How does a small helical protein hold a surface where greasy side chains lie among polar and charged ones? Covering the greasy patches excludes water, but polar groups buried along with them need new partners. The target here is a ferritin-like domain-containing protein from unclassified Candidatus Bathyarchaeota, and the binder has 68 residues and two helices.

Target sequence: MSDELVEFFENQIKLENSIVKSVNDALEDLDNEAVQMALRGISLDSSKHADMYRSGIAFLTKSTKPLNEEMMEKQKEVIERHIELEKAVIKELEKKIPSIENQKLKLLLEAIMADEKRHHKLLKNLHEIIVKGETITEEDWYDAIWGDVPGLWT

Starting binder: QKPLSPEQRAALEAILDILGRSAAIMLLVLIDDDGDGDGDDDDEEIFREFPTALERVRDDAIEIAERQ

Predicted structure:
Amino acid sequence: MSDELVEFFENQIKLENSIVKSVNDALEDLDNEAVQMALRGISLDSSKHADMYRSGIAFLTKSTKPLNEEMMEKQKEVIERHIELEKAVIKELEKKIPSIENQKLKLLLEAIMADEKRHHKLLKNLHEIIVKGETITEEDWYDAIWGDVPGLWT
Amino acid sequence: QKPLSPEQRAALEAILDILGRSAAIMLLVLIDDDGDGDGDDDDEEIFREFPTALERVRDDAIEIAERQ
């Protein structure tokens, strides 16, 4: 069971890394800075997704180790702090977005809020694993990272 | 070198679709202030170059993944 989940994560990392490399190669041939900035955003997002999957592998294979209870408690506090900070960011975005008149800026802020919601869900899942010792399935990880992607399976 | 499974190919294309949509929104914000028309050649080149680059990225990413 955990071997199947590790294999799934390894396959996802492969796909994300191929996107990163492809984008970075394409950037060398492009002159327009706006196009480059947009493409660099894709590369950064794919890199972040790959690191999320790597963190899952490290946990499943017990490669990540707090050495004592003090370090484990500190790790828990860091995760809990980030969860609260992201919750606050999401709440502020939900309050401010309706008042934004510029439609393109509104779309950008909605995209940022969607990213924050995905990160928030992932951090909560990580918190459950580390603090409560719960097992999270392949489907739960996939949903946490990709759950808002329209047409992924259509 | 191994071909991607249908599921892996669909996943890669879906990843690029949603990330490409996010990048397109960023691009629209970056060029919207030039909507006065005097940067028409630059804007038109951007609208041509970005989709072309995405198609290239997609094809190259598939090839790179299959070389793994």
């Amino acid at each position: 069971m955990s071997d199947e989940l590790v294999e799934f994560f390894e396959n996802q990392i492969k796909l994300e890394n191929s996107i990163v490399k492809s984008v970075n190669d394409a950037l060398e041939d492009l002159d327009n800075e706006a196009v480059q900035m947009a493409l660099r955003g894709i590369s950064l997002d794919s890199s972040k997704h790959a690191d999320m999957y790597r963190s899952g592998i490290a946990f499943l294979t017990k490669s990540t180790k707090p050495l004592n209870e003090e370090m484990m408690e500190k790790q828990k506090e860091v995760i809990e702090r980030h969860i609260e900070l992201e919750k606050a960011v999401i709440k502020e975005l939900e309050k401010k977005i309706p008042s934004i008149e510029n439609q393109k800026l509104k779309l950008l802020l909605e995209a940022i809020m969607a990213d924050e919601k995905r990160h928030h869900k992932l951090l909560k899942n990580l918190h459950e694993i580390i603090v409560k010792g719960e097992t999270i399935t392949e489907e739960d990880w996939y949903d946490a990272i990709w759950g808002d992607v329209p047409g992924l399976w259509t | 070198q191994k071909p991607l499974s249908p599921e892996q190919r669909a996943a890669l294309e879906a990843i690029l679709d949603i990330l490409g949509r996010s990048a397109a929104i960023m691009l629209l914000v970056l060029i919207d202030d030039d909507g006065d028309g005097d940067g028409d050649d630059d804007d038109e080149e951007i609208f041509r170059e970005f989709p072309t680059a995405l198609e290239r990225v997609r094809d190259d990413a598939i090839e790179i993944a299959e070389r793994q």

All structures and outcomes here come from computation, not from experiment. Each step edits the best design so far and is compared with it.

True or false: the p.Leu4Val + p.Leu27Met + p.Leu28Ala + p.Phe50Leu variant is predicted to outperform the starting design. False, it underperforms. Before the edits, binder Leu4, in a loop, touches target Leu15, and binder Leu28 touches target Lys104. Binder Leu27 and Phe50, on opposite helices, cover target Ala34, Val35, Ala38 and Leu39. Smaller or more flexible replacements may loosen this packing, but the variant cannot be placed reliably on the target.

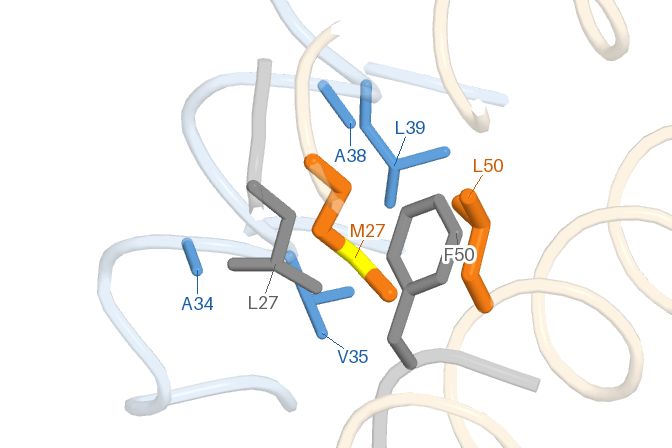
Binder edits p.Leu27Met and p.Phe50Leu near target Ala34, Val35, Ala38 and Leu39, with old side chains gray, new ones orange and target residues blue. Each close-up shows one of several predicted models, with close polar atoms joined by dashes; the text goes by what most predictions agree on, which may be fewer bonds.

Does p.Ala14Arg + p.Leu16Tyr + p.Ala23Val + p.Val57Leu make the predicted association less stable? Yes, much less stable. Binder Ala14 only grazes the target, but binder Leu16 rests on target Ile19, binder Ala23 on target Ala38 and Ile42, and binder Val57 on target Ser22 and Val23. Every replacement is larger, so crowding is plausible, though no trustworthy pose emerges to show it.

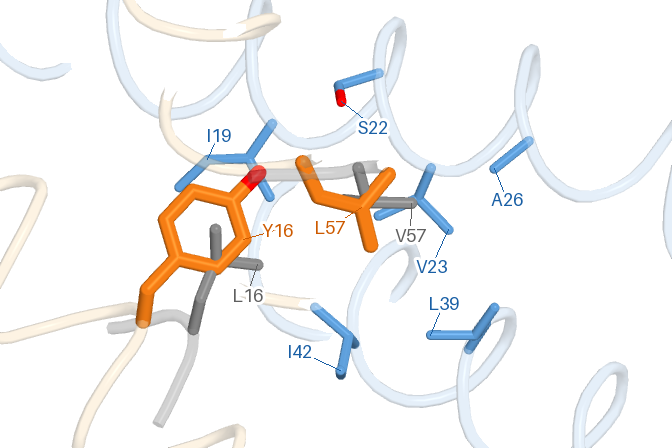
Edits p.Val57Leu and p.Leu16Tyr near target Ile19, Ser22 and Val23.

What is the predicted effect of p.Gln8Asn + p.Ala61His + p.Ile64Pro + p.Ala65Glu on binding? Negative, and strongly so. Binder Gln8 makes only glancing contact. On the second helix, binder Ala61, Ile64 and Ala65 lie along target Lys14, Ser18, Ile19, Lys21 and Ser22. The variant's position is uncertain; histidine may overfill a tight space, and proline may disrupt the helix.

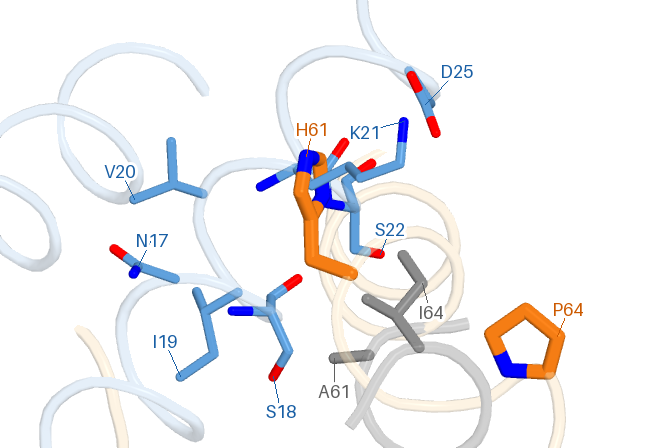
Edits p.Ala61His and p.Ile64Pro, overlaid on the earlier pose, near target Ser18, Ile19, Lys21 and Ser22.

Could you say whether p.Ala23Pro + p.Met26Glu + p.Asp32Glu is likely to hurt the interaction? Yes, it is predicted to hurt it badly, leaving no dependable pose. Proline enters the first helix where it meets target Ala38 and Ile42, and a charge replaces the methionine lying on target Met37. Either could be costly. The loop edit keeps its charge but lengthens the side chain that forms a salt bridge with target Lys104.

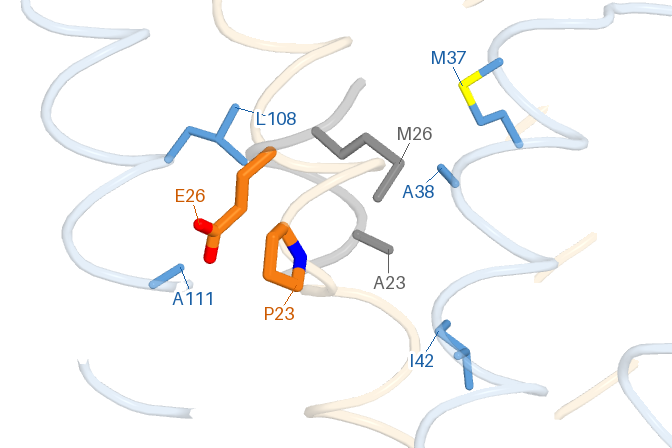
Edits p.Ala23Pro and p.Met26Glu, overlaid on the earlier pose, near target Met37, Ala38 and Ile42.

Does p.Leu12Tyr + p.Leu30Arg + p.Ala65Glu strengthen or weaken the modelled complex? It weakens it greatly. Binder Leu12 sits against target Leu15 and Ile19, and binder Leu30 against target Ala34 and Met37, all nonpolar partners that may suit a hydroxyl or a charge poorly. Glutamate at binder position 65 could in principle pair with target Lys14, but no clear arrangement supports that.

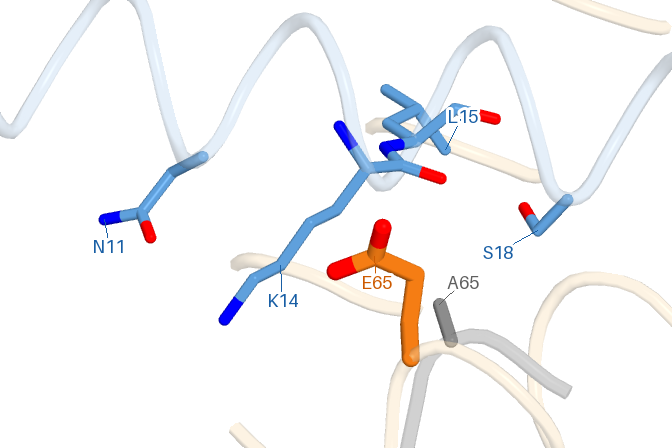
Edit p.Ala65Glu near target Asn11, Lys14, Leu15 and Ser18.

Consider p.Leu12Phe + p.Leu30Val + p.Phe50Tyr + p.Ala65Ser. Does it raise, lower or preserve predicted binding? It lowers it sharply. The substitutions look mild, yet the variant finds no convincing placement. A ring at binder position 12 may fit target Leu15 and Ile19 poorly, or the new hydroxyl at position 50 may lack a partner among target Val35, Ala38 and Leu39.

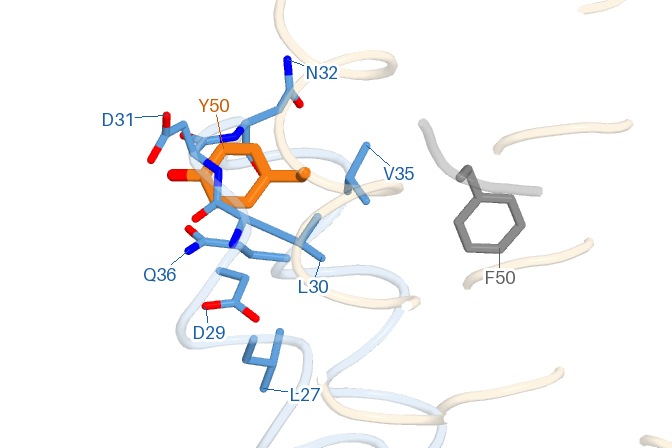
Edit p.Phe50Tyr, overlaid on the earlier pose, near target Leu30, Asn32 and Val35.

True or false: the p.Leu19Ile + p.Ile31Asp + p.Ala65Gln variant is expected to outperform the best design so far. False, it falls far short, and its pose is unresolved. Binder Leu19 lies against target Ile42 and Asp45, and isoleucine changes its shape without offering anything polar. Binder Ile31 has no lasting target contact, while binder Ala65 hydrogen-bonds to target Lys14 through backbone. These contacts do not single out a cause.

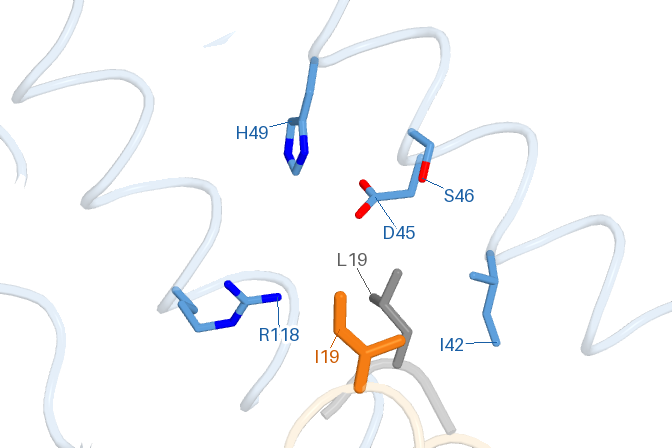
Edit p.Leu19Ile near target Ile42, Asp45, Ser46 and His49.

Does p.Ile25Glu + p.Met26Glu + p.Val57Ile make the computed association less stable? Yes, by a wide margin. Binder Ile25 covers target Leu107 and Leu108, beside the contact between binder Met26 and target Met37. Adjacent negative charges on these greasy surfaces seem a likelier problem than one extra carbon at binder position 57, although the variant gives no reliable structure.

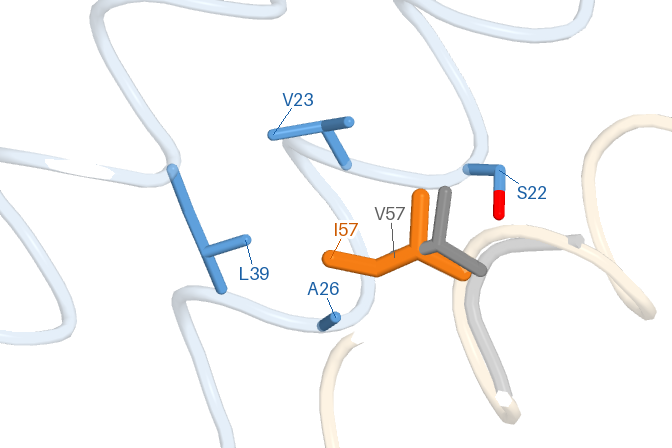
Edit p.Val57Ile, overlaid on the earlier pose, near target Ser22, Val23, Ala26 and Leu39.

What does p.Ile18Arg + p.Leu19Gln + p.Val57Ile do to predicted binding? The effect is positive, and large, so all three edits are carried forward. Binder Gln19 still lies against target Ile42 and adds a hydrogen bond to target Ser46, which leucine's side chain cannot make. Binder Ile57 keeps the backbone hydrogen bond to target Ser22 and now reaches target Ala26 and Leu39.

There are apparent costs. Binder Arg18 gives up isoleucine's contact with target Val149 and sits near the like charge of target Arg118, and binder Leu28 leaves target Lys104. The new hydrogen bond and fuller packing may outweigh these, but no edit is tested alone.

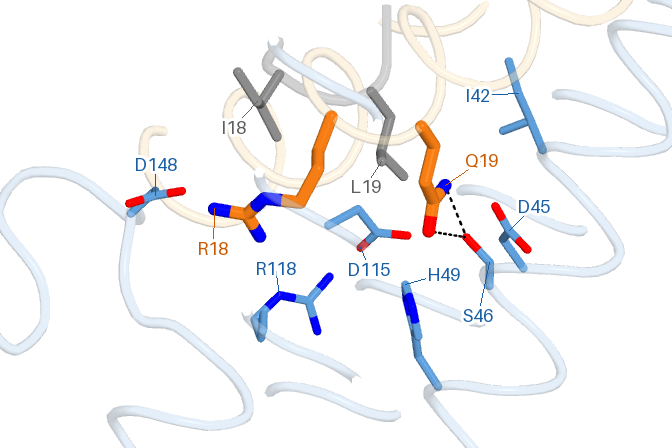
Edits p.Leu19Gln and p.Ile18Arg near target Ile42, Asp45, Ser46, His49 and Arg118.

Would you expect p.Val29Arg + p.Leu30Val + p.Asp33Pro + p.Ile46Thr to hurt the interaction? No, it is predicted to help, and this becomes the best design so far. Binder Thr46 trades packing against target Asn32 and Val35 for a hydrogen bond to that asparagine. Binder Val30 loses leucine's hold on target Ala34 and Met37, and binder positions 29 and 33 have no persistent contact before or after.

Elsewhere, binder Phe50 gains contact with target Ala38, binder Leu27 leaves target Val35, and binder Arg18 is no longer close to target Arg118. The gain may reflect this resettling as well as the threonine.

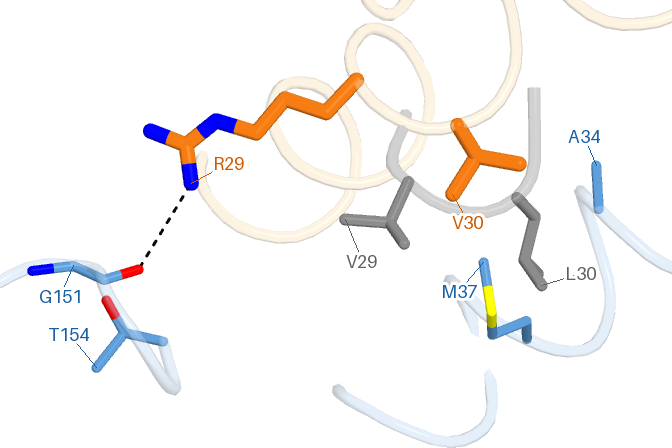
Edits p.Leu30Val and p.Val29Arg near target Ala34, Met37, Gly151 and Thr154.

Is p.Ile15Val + p.Met26Arg + p.Ala65Pro predicted to strengthen or weaken the complex? It weakens it severely, and the pose becomes uncertain. Valine shortens a side chain resting on target Glu16 and Ile19, while arginine brings charge near target Met37 and Ala38, which binder Met26 only brushes. Proline may distort the second helix where it hydrogen-bonds to target Lys14.

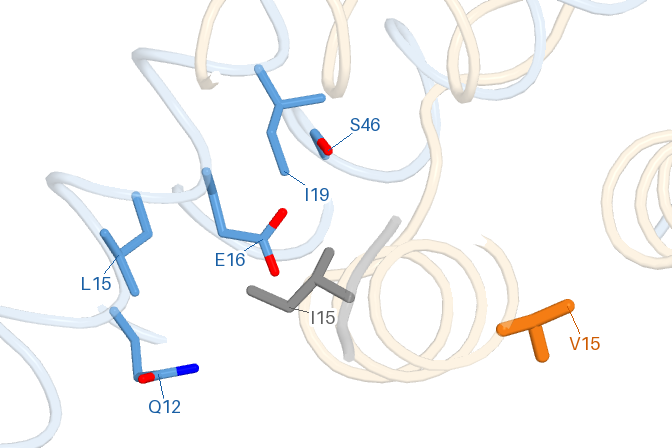
Edit p.Ile15Val, overlaid on the earlier pose, near target Leu15, Glu16 and Ile19.

Consider p.Gln8Val + p.Gly20Ile + p.Gln68Tyr. Does expected binding rise, fall or hold? It falls steeply, with no credible placement. Valine cannot keep binder Gln8's hydrogen bond to target Asn11. Binder Gly20 just reaches target Ile42 and may leave no room for a branched side chain. The slight contact of binder Gln68 with target Lys14 explains little.

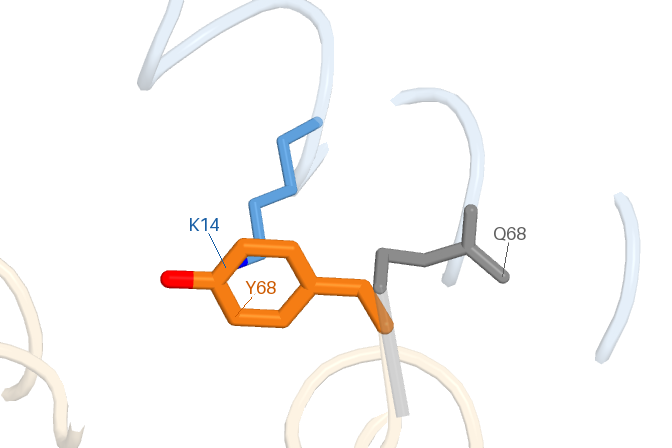
Edit p.Gln68Tyr, overlaid on the earlier pose, beside target Lys14.

True or false: the p.Gln19Tyr + p.Met26Phe + p.Phe50Met + p.Ile64Leu variant should outperform the best design so far in predicted binding. False, it does far worse and cannot be positioned with confidence. Binder Gln19 by now hydrogen-bonds to both target Ser46 and His49, a geometry tyrosine is unlikely to copy. The variant also loses the ring over target Val35, Ala38 and Leu39 and reshapes the contact with target Ser18, Lys21 and Ser22.

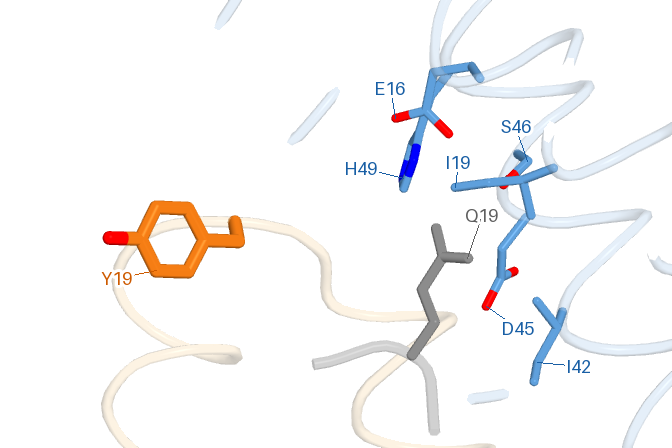
Edit p.Gln19Tyr, overlaid on the earlier pose, near target Ile42, Asp45, Ser46 and His49.

Does p.Gln19Leu + p.Val30Leu + p.Pro33Asp + p.Glu49Gln make the modelled association less stable? Yes, far less stable, and the binder shifts. Binder Leu19 touches target Ile42 but loses the hydrogen bonds to target Ser46 and His49. Binder Gln49 lacks glutamate's bond to target Asn32, and binder Gln8 and Phe50 let go of target Asn11 and Ala38, respectively. Binder Leu30 regains target Met37, but that packing apparently cannot repay the lost polar contacts.

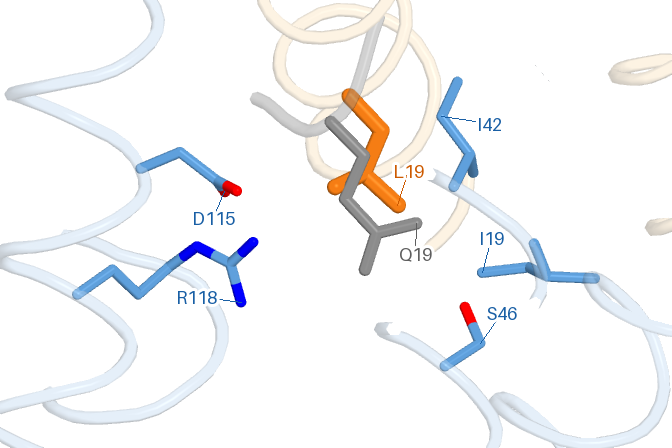
Edit p.Gln19Leu, with the old binder overlaid on the new pose, near target Ile19, Ile42 and Ser46.

What verdict describes the computed effect of p.Leu16Tyr + p.Arg29Lys + p.Leu54Glu + p.Ala61Gly on binding? Negative, heavily so, and no pose is dependable. Binder Leu16 and Ala61 both meet target Ile19; tyrosine may crowd it, while glycine removes packing and tends to loosen helices. Glutamate at binder position 54 also brings charge near target Leu39 and Ile42.

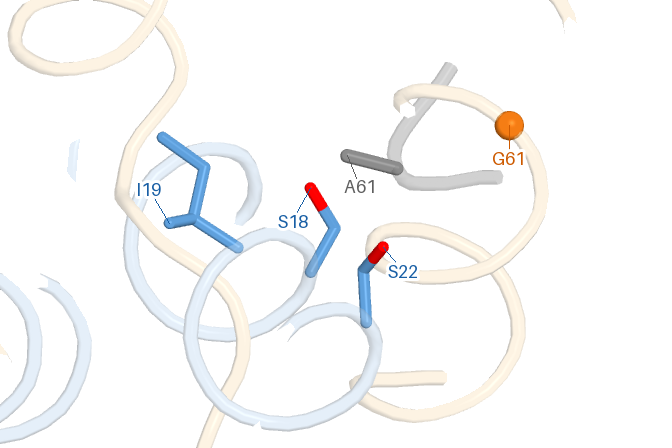
Edit p.Ala61Gly, overlaid on the earlier pose, near target Ser18, Ile19 and Ser22.

Could you tell whether p.Gly37Pro + p.Phe47Met + p.Pro51Phe is likely to hurt the interaction? No, the prediction is that it helps, and these edits are kept. None of the original residues touches the target consistently, and only the new binder Phe51 does, settling against target Leu152 in the C-terminal loop. Unedited binder Asp17 now meets target Gly151 and hydrogen-bonds to the backbone of target Leu152 and Trp153. The ring may help hold this tail, though removing a helical proline or stiffening the binder's loop could also contribute.

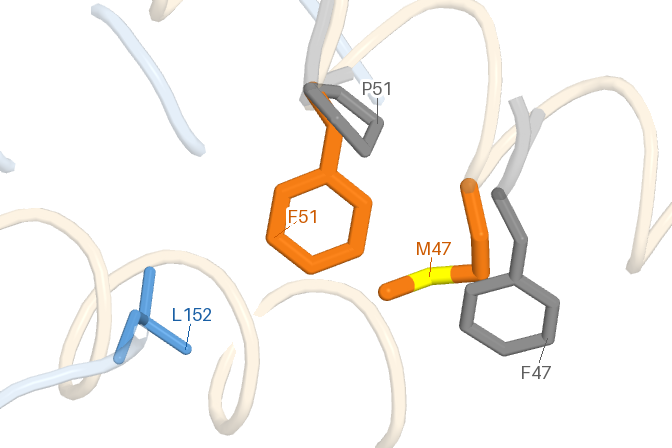
Edits p.Pro51Phe and p.Phe47Met, with the old binder overlaid on the new pose, near target Leu152.

Does p.Asp17Met + p.Gln19Leu + p.Ala61Gln strengthen or weaken the predicted complex? It weakens it markedly, leaving the binder's position in doubt. Methionine cannot replace binder Asp17's hydrogen bonds to target Leu152, Trp153 and Thr154, nor can leucine replace binder Gln19's to target Ser46 and His49. Glutamine may also be too large where binder Ala61 nestles against target Ser18, Ile19 and Ser22.

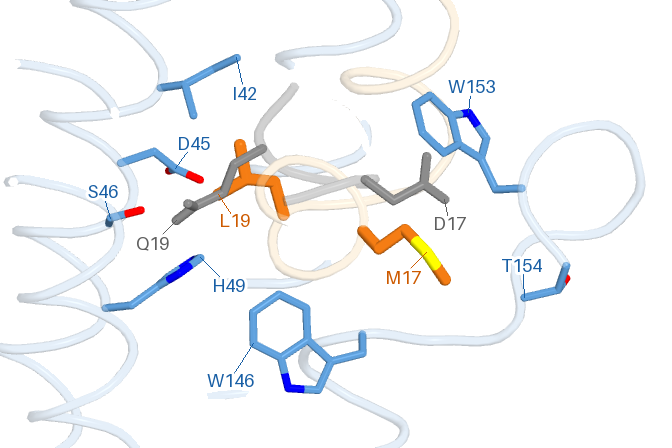
Edits p.Gln19Leu and p.Asp17Met near target Ser46, His49, Trp153 and Thr154.

The best design overall combines the edits of steps 9, 10 and 16. Its predicted binding is far better than that of the starting design, and its interface is modelled with confidence.

Final binder: QKPLSPEQRAALEAILDRQGRSAAIMLLRVIDPDGDPDGDDDDEETMREFFTALERIRDDAIEIAERQ

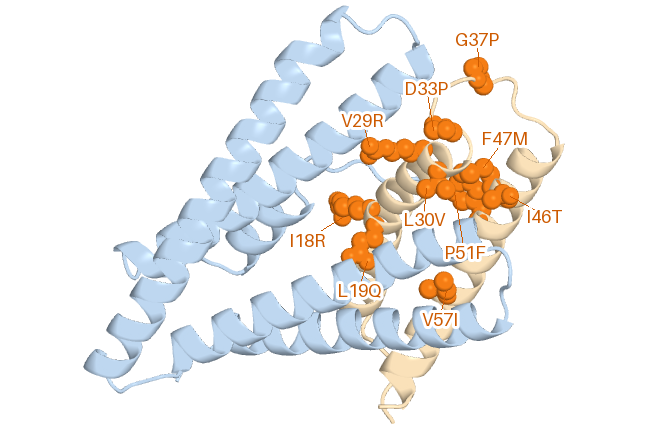
The whole final complex, with the target pale blue, the binder pale orange and side chains that differ from the start as orange spheres.

What does this target want from a binder? The predictions favor nonpolar packing with well-placed polar partners, although grouped edits leave individual contributions uncertain. Binder Leu12, Ile15 and Leu16 surround target Ile19. Binder Met26, Leu27, Phe50 and Ile57 cover the surface formed by target Val23, Ala34, Val35, Met37, Ala38 and Leu39. Small alanines suit the close approaches at binder positions 23 and 61.

Among polar contacts, the predictions favor glutamine at binder position 19, facing target Ser46 and His49, with binder Gln8 meeting target Asn11, binder Thr46 meeting target Asn32, and binder Arg56 pairing with target Asp29. The target's C-terminal region is held by hydrogen bonds from binder Asp17 and Arg18, the latter reaching target Tyr142 and the backbone of target Trp146 and Val149, and by packing from binder Arg21, Phe51 and Leu54.

The predictions disfavor combinations that put proline in the contacting stretches of helix, bulk at binder positions 20, 23 or 61, charge at position 26, or nonpolar side chains in place of the hydrogen-bonding ones at positions 8, 17 and 19.